The target is a HIRAN domain-containing protein from an Acidobacteriota bacterium.

Target sequence: MREVVSGTPPWAGKARIELFGNRDVAIVGTSYHQDVLARIAGDALKRREHVAFTALIVPEPENPHDPNAVAVVADGLGPVGYFGRRDAVRYRAMAAELLRRRAVGACEAFLTGGWTDEATIGVRLEIEGPEDTAQQVRAHRA

Starting minibinder sequence: MSAIERFIAAAAEELDEEELRELLAAYDEVKDDLPESEVMTILMQAFPRIRRARGPNSPRIREIIRKYYEELRKLMR

Structure prediction before any mutation:
């Protein structure tokens, strides 16, 4: 029996639950993922264009630094950051519902900043507040 | 027109024929069995998911979601 090849993403093959809303939730840790974000942006941010992409919302209950951690992944490209620590706590109900369903969230996201070489590119998620977002997960029909 | 009917009409302007058929099929599956607010939530989840098959959503899709989320909040009262 050959050992399992490491590196299978934890979001691979999971059901996706669409989330939507009017809050722009800022993502942290984007400075570590500028290569991915620059690939999404191309030249569009230098032209001040709106750059959207699909983000996956991936709870990490086994994260050794924060059991509330919620990773954010650019679909098809890889991780781009995390919910900030305060938002991870606020969105615990959403994360719990996703975990119970063995699912990840999917939402519209957009890039911010990056208008100069010295400005880092940020990410905001277009989802709603914590209670409404949890209700959206609960309402989901396969 | 109900909030759901107004949402479907707005979404129809941004969907091609096959996409609209898919949205209407989702509506038909649930419209008689669920409360109005839950039906609307399901459609508002389906719309961006369906449209995104052609790539990231446009600013117009965002505006429609924003507008009709306010209508949904009224139904959830």
């Amino acid at each position: 029996m050959r050992e399992v090849v490491s590196g299978t993403p934890p979001w691979a093959g999971k059901a996706r639950i669409e989330l939507f809303g009017n809050r722009d939730v800022a993502i942290v840790g984007t400075s570590y993922h500028q290569d991915v974000l620059a690939r999404i942006a191309g030249d569009a941010l230098k032209r001040r264009e709106h750059v959207a992409f699909t983000a996956l919302i991936v709870p990490e209950p086994e994260n050794p630094h924060d059991p509330n951690a919620v990773a954010v992944v650019a679909d098809g490209l890889g991780p781009v950051g995390y919910f900030g620590r305060r938002d991870a706590v606020r969105y615990r109900a959403m994360a719990a519902e996703l975990l119970r369903r063995r699912a990840v969230g999917a939402c519209e996201a957009f890039l911010t900043g990056g208008w100069t070489d010295e400005a880092t590119i940020g990410v905001r998620l277009e989802i709603e507040g914590p209670e409404d977002t949890a209700q959206q997960v609960r309402a989901h029909r396969a | 027109m109900s909030a759901i009917e107004r949402f479907i009409a707005a979404a129809a302007e941004e969907l091609d024929e096959e996409e609209l058929r898919e949205l209407l099929a989702a509506y038909d599956e649930v419209k008689d069995d669920l409360p109005e607010s839950e039906v609307m939530t399901i459609l508002m989840q389906a719309f961006p998911r369906i449209r995104r098959a052609r790539g990231p959503n446009s600013p117009r899709i965002r505006e429609i979601i924003r507008k009709y989320y306010e209508e949904l909040r009224k139904l959830m009262r």

Every structure and outcome here was computed, and none was measured.

The M76N mutant's predicted interaction lost strength against the starting design, which remained the baseline. Neither design had a dependable placement on the target, so contacts could not explain this swap in helix 4.

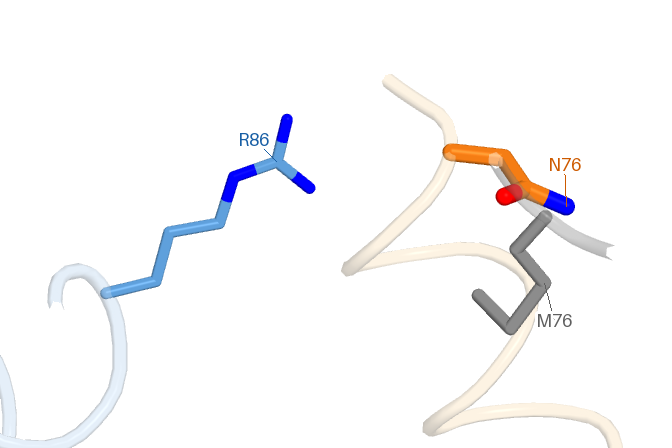
M76N near target R86, with the old binder overlaid on the new pose, the old side chain gray, the new one orange and the target blue. In every panel, a dashed line is a polar contact in that particular model; a bond that most other predictions lack is treated as absent in the text.

With P48L and R49H, both in helix 3, the modelled hold was far firmer, and the binder settled into a clear position. Its L48 rested against target E18 and F20, while H49 only grazed E18. Leucine plausibly offered both a steadier helix than proline and a greasy partner for F20, though neither swap was tested alone. The pair became the baseline.

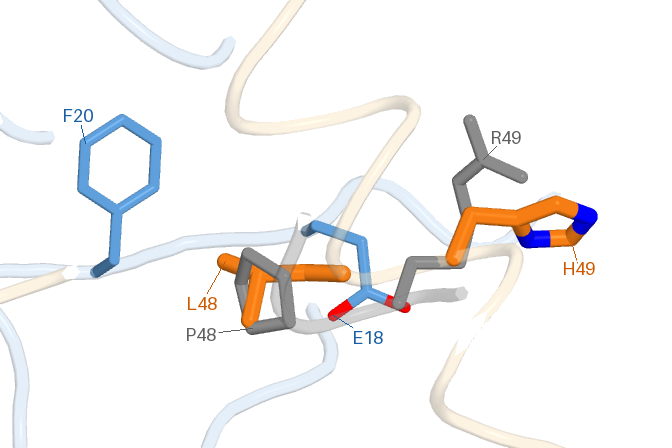
P48L and R49H beside target E18 and F20.

L48K with R62E yielded a far looser predicted binder, with no reliable pose. The first swap put a charge where leucine had met target F20. The second, in helix 4, put an acid near target E108 and E126. Either mismatch could have been responsible.

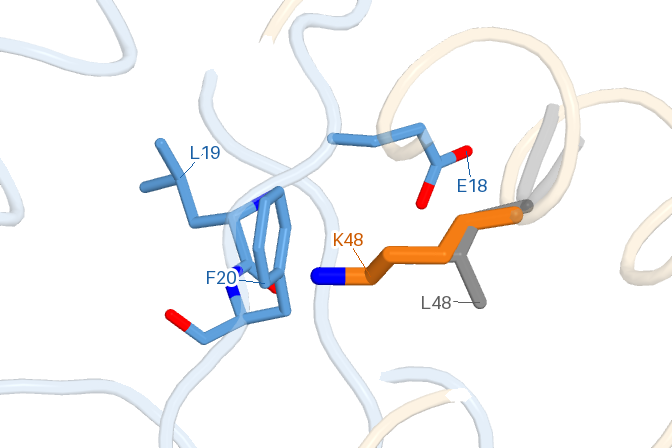
L48K overlaid on the earlier pose, with target E18, L19 and F20.

The computed interaction of the N57A and Y69F mutant lost much of the baseline's strength. In the binder's loop, A57 kept the backbone hydrogen bond to target E108. On helix 4, F69 still lay against target F20, G21 and E128 but lacked the hydroxyl that had bonded to D132, a possible source of the loss.

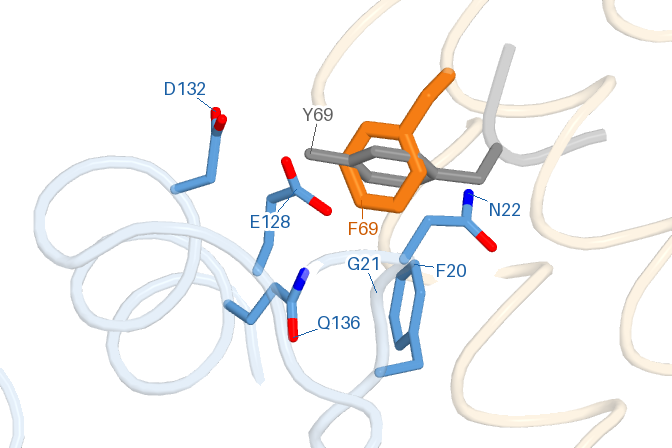
Y69F among target F20, G21, E128 and D132.

Judged against the baseline, Q45R with L72T had a far looser predicted hold. Binder Q45, on helix 3, had hydrogen-bonded to the target backbone at E18 and Q136, and L72, on helix 4, had touched target F20. Disturbing both may be why the mutant could not be placed with confidence.

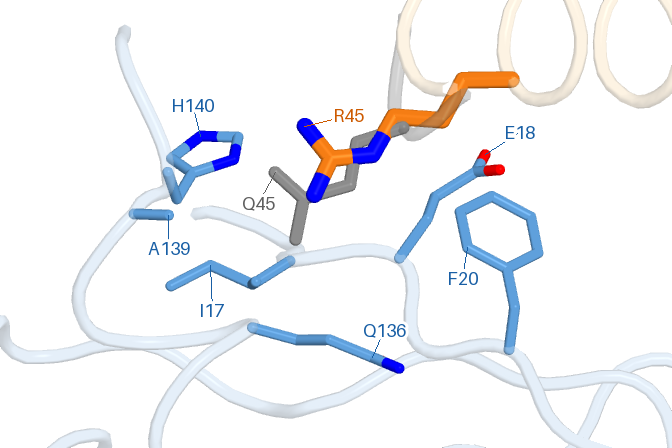
Q45R with target E18, F20, Q136 and H140.

T41I yielded a far tighter binder in the prediction and was carried forward. Like threonine, the new helix 3 isoleucine sat against target Q136 and A139, but its larger nonpolar surface probably fitted that patch better. Binder R66 and Y69 also picked up contacts with target N22.

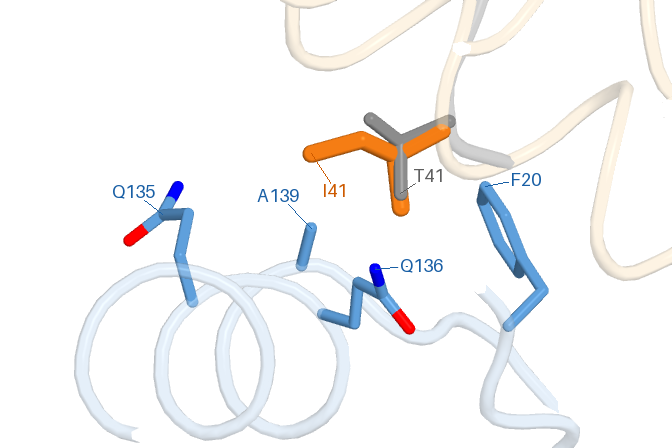
T41I beside target Q135, Q136 and A139.

The modelled interaction weakened sharply with Q45L and Y69D, leaving no trustworthy pose. Leucine could not supply glutamine's hydrogen bonds to the target backbone. Aspartate replaced a ring lying on target F20 with a negative charge near E128 and D132, so both swaps were plausible culprits.

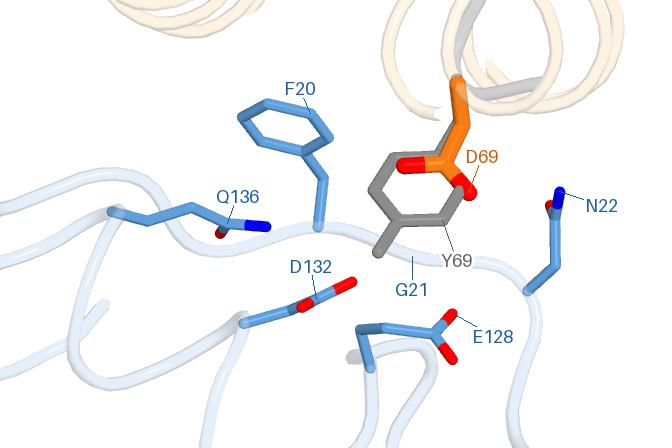
Y69D overlaid on the earlier pose, with target F20, E128 and D132.

Q45N alone left the expected hold far looser than the baseline's. Asparagine kept the hydrogen bond to the backbone of target E18, but lost the one to Q136 and the packing against E18, F20 and H140. Binder L72 also came off F20. With the same amide group and one carbon fewer, it apparently lacked the reach.

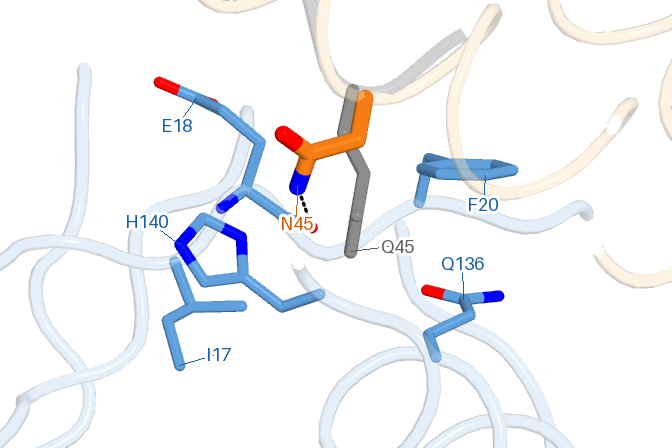
Q45N with target E18, F20, Q136 and H140.

R62K with Y69I yielded a binder predicted to be about equivalent, and the baseline stayed. K62 kept the salt bridge to target E126, added one to E108 and hydrogen-bonded to H50. I69 still covered target F20, G21 and N22 but gave up E128 and D132. Gains at one site may have offset losses at the other.

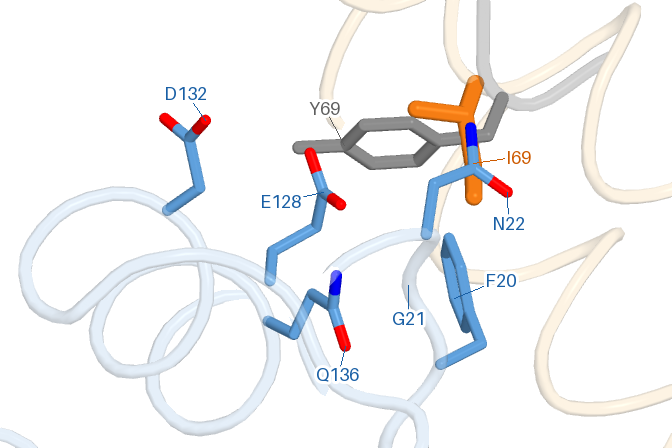
Y69I among target F20, G21, N22, E128 and D132.

The E70H and L72I mutant's computed interaction lost strength. On helix 4, H70 dropped glutamate's hydrogen bond to target N22, while I72 still met target F20. Binder R66 and Y69 also lost touch with N22, suggesting a poorer fit along that target loop.

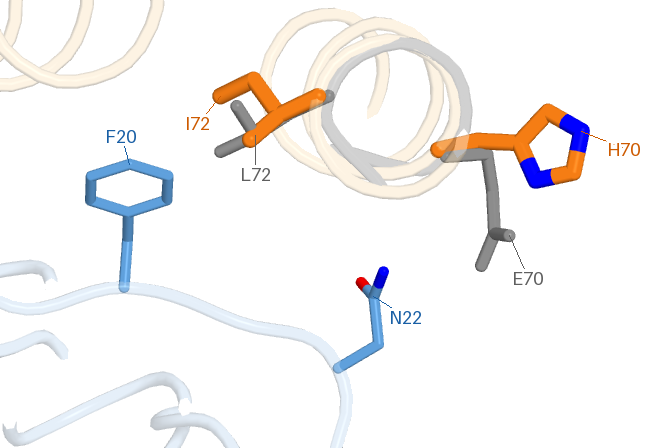
E70H and L72I beside target F20 and N22.

Against the baseline, I42G had a looser modelled hold. Isoleucine had leaned on target R141, whereas glycine made no lasting contact and may have made helix 3 floppier. Binder E38 gained a salt bridge to R141, but R62 lost its bridge to target E126.

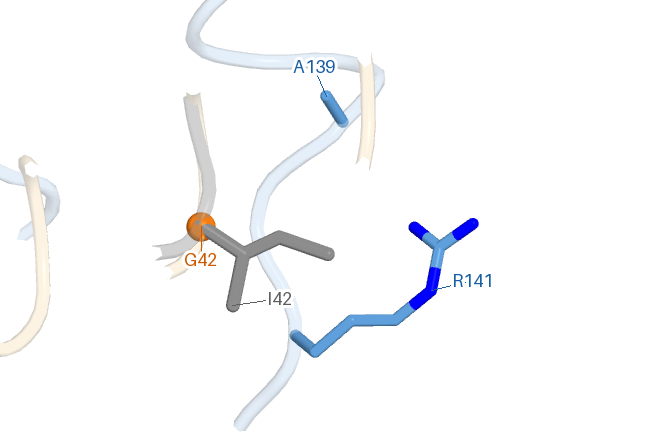
I42G near target A139 and R141.

L43V with H49R yielded a tighter predicted binder, which became the baseline. Position 49, back to its original arginine, now lay against target E18, which histidine had only brushed, and binder R52 gained contact with target C107. A long positive side chain should suit that acidic neighbor. Position 43 made no steady target contact either way, though valine might have helped indirectly.

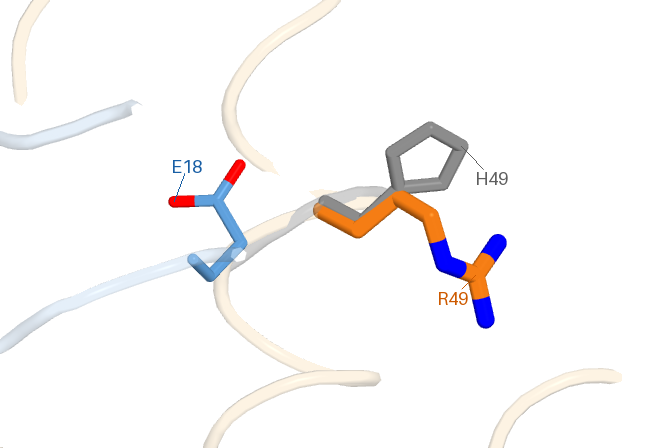
H49R beside target E18.

The predicted interaction fell far below the baseline's with R62E and Y69F. E62 traded a salt bridge to target E126 for likely repulsion from both E108 and E126. F69 lost the hydrogen bond to target D132, and binder R73 lost its bridge to E128. Together, the swaps seemed a poor match for this acidic surface.

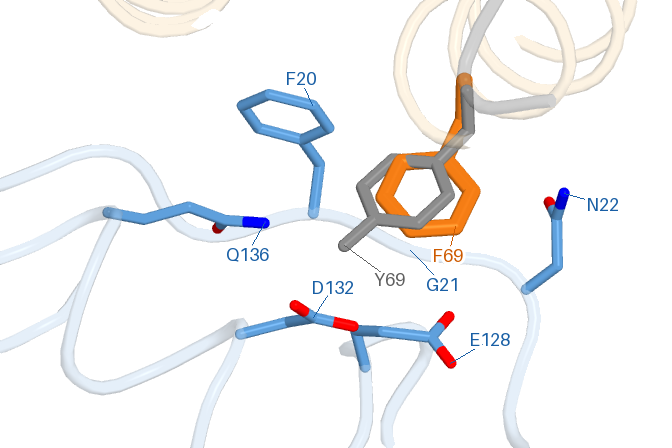
Y69F with target F20, N22, E128 and D132.

The computed hold of the I41K and R52Y mutant was far looser, and its placement became uncertain. Lysine brought a charge to the patch at target Q136 and A139. Tyrosine removed a helix 3 arginine that had salt-bridged target E18 and E108 and hydrogen-bonded to T54. Their costs could not be separated.

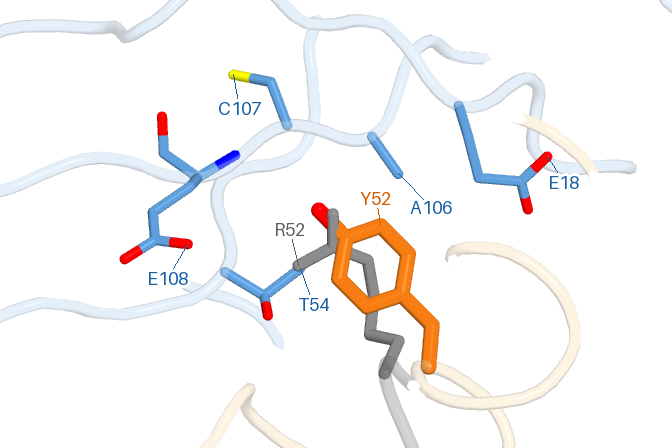
R52Y among target E18, T54, C107 and E108.

L48N with Y69F yielded a far looser binder in the model. N48 stayed against target E18 but lost F20, while F69 kept its packing without the hydrogen bond to target D132. Every mutant containing Y69F had fared badly, which cast suspicion on it, although it always came with another swap.

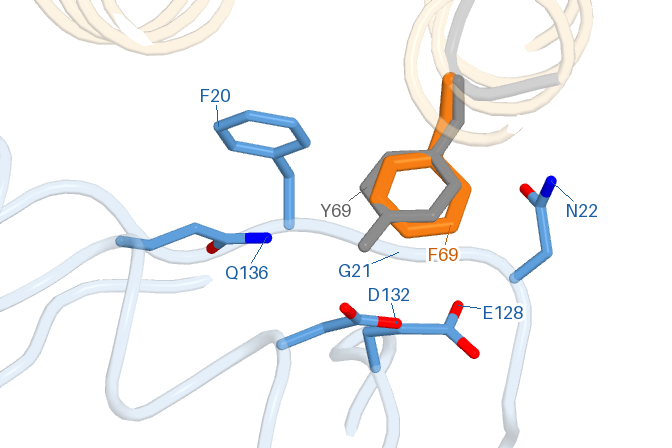
Y69F beside target F20, G21, E128 and D132.

With L48R and E70A, the expected interaction lost a great deal of strength. R48 touched target E18 but no longer F20, and A70 lost the hydrogen bond to target N22. The binder's loop also shed contacts with target A52 and E108. New salt bridges from binder R66 to target D24 and E126 evidently did not compensate.

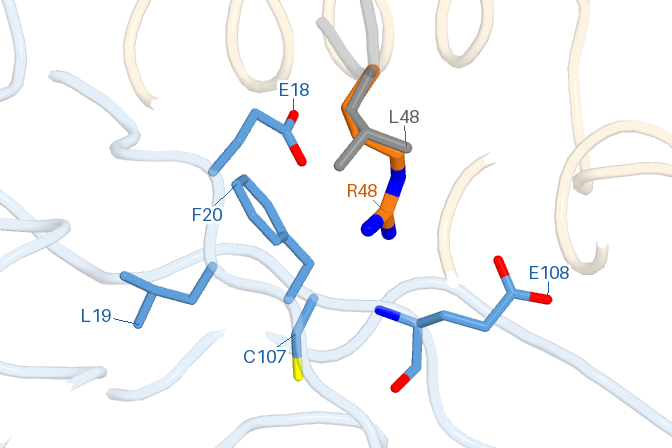
L48R with target E18, F20, C107 and E108.

Pairing L48R with E70S gave a looser predicted hold than the baseline's, though the drop was smaller. R48 again missed target F20 but now formed a salt bridge with E18, and S70 preserved the hydrogen bond to target N22. Those polar contacts may have softened the loss.

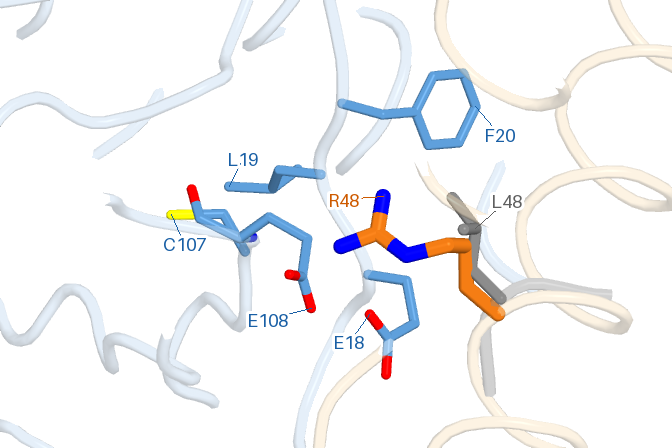
L48R in the E70S mutant, near target E18, L19 and F20.

R52Y with Y69M yielded a looser modelled binder. Y52 lay against target E18, A106 and C107 and bonded to the backbone of E108, but arginine's salt bridges were gone. M69 kept contact around target F20 while losing D132. The new packing seemingly fell short of replacing the lost polar contacts.

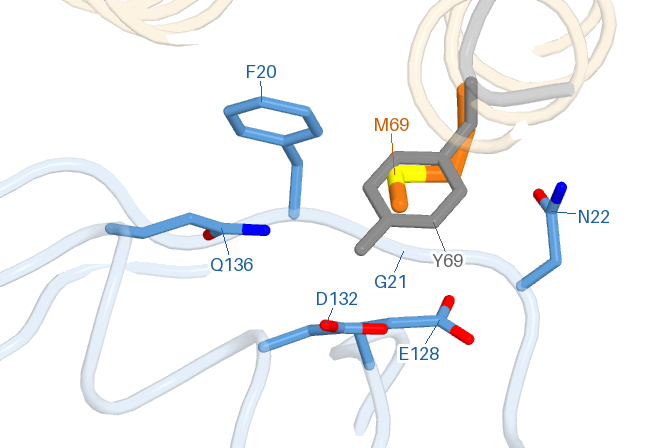
Y69M among target F20, G21, N22, E128 and D132.

The L48A and N57F mutant roughly kept the baseline's predicted strength and was not adopted. A48 touched target E18 but not F20, and F57 rested on target E108 without the backbone hydrogen bond. The contacts did not explain this tolerance, but it suggested that position 48 need not always reach F20.

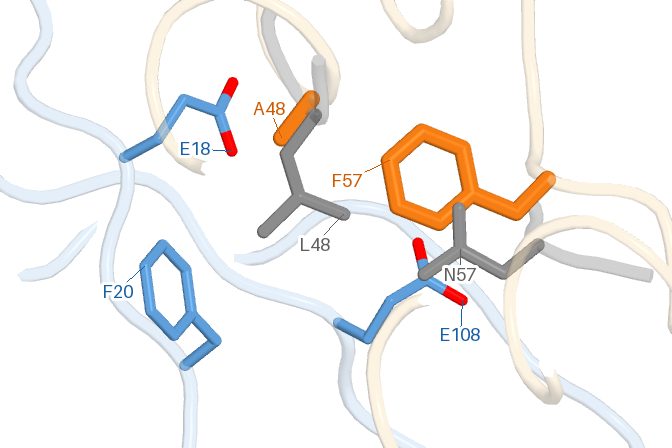
L48A and N57F with target E18, F20 and E108.

The best design overall carried T41I, L43V and P48L, with position 49 restored to arginine, and was predicted to bind far better than the start.

Final sequence: MSAIERFIAAAAEELDEEELRELLAAYDEVKDDLPESEVMIIVMQAFLRIRRARGPNSPRIREIIRKYYEELRKLMR

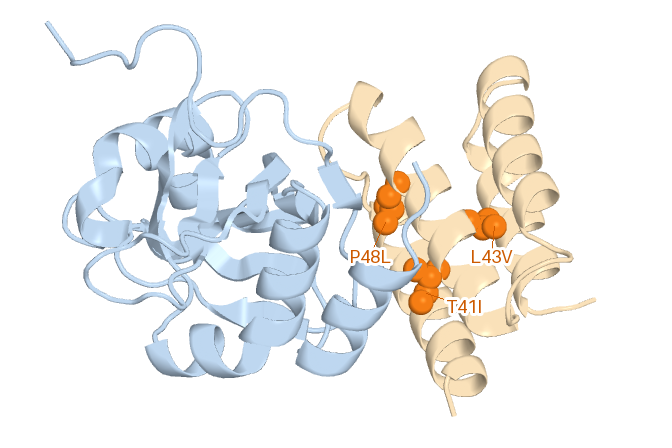
The final complex, with the target pale blue, the binder pale orange and side chains that differ from the start as orange spheres.

The predictions favor a binder whose helices 3 and 4 surround target F20 with largely nonpolar side chains, here M44, L48, I65, Y69 and L72. Single swaps gave the clearest preferences: isoleucine over threonine at binder 41, against target Q136 and A139; isoleucine over glycine at 42, against R141; and glutamine at 45, long enough to bond to the backbone at both E18 and Q136.

The paired swaps, less decisively, favor positive side chains facing the target's acids: arginines at binder 49 and 52 near E18, and arginine or lysine at 62 near E126. They also favor a hydrogen-bonding residue at 70 for target N22, leucine at 48, and tyrosine at 69 to reach D132, although alanine at 48 and isoleucine at 69 were each tolerated in one pairing. The changes to avoid, on these predictions, are acids at binder 62 or 69, charged or polar residues at 48, phenylalanine at 69, and replacing Q45 or R52.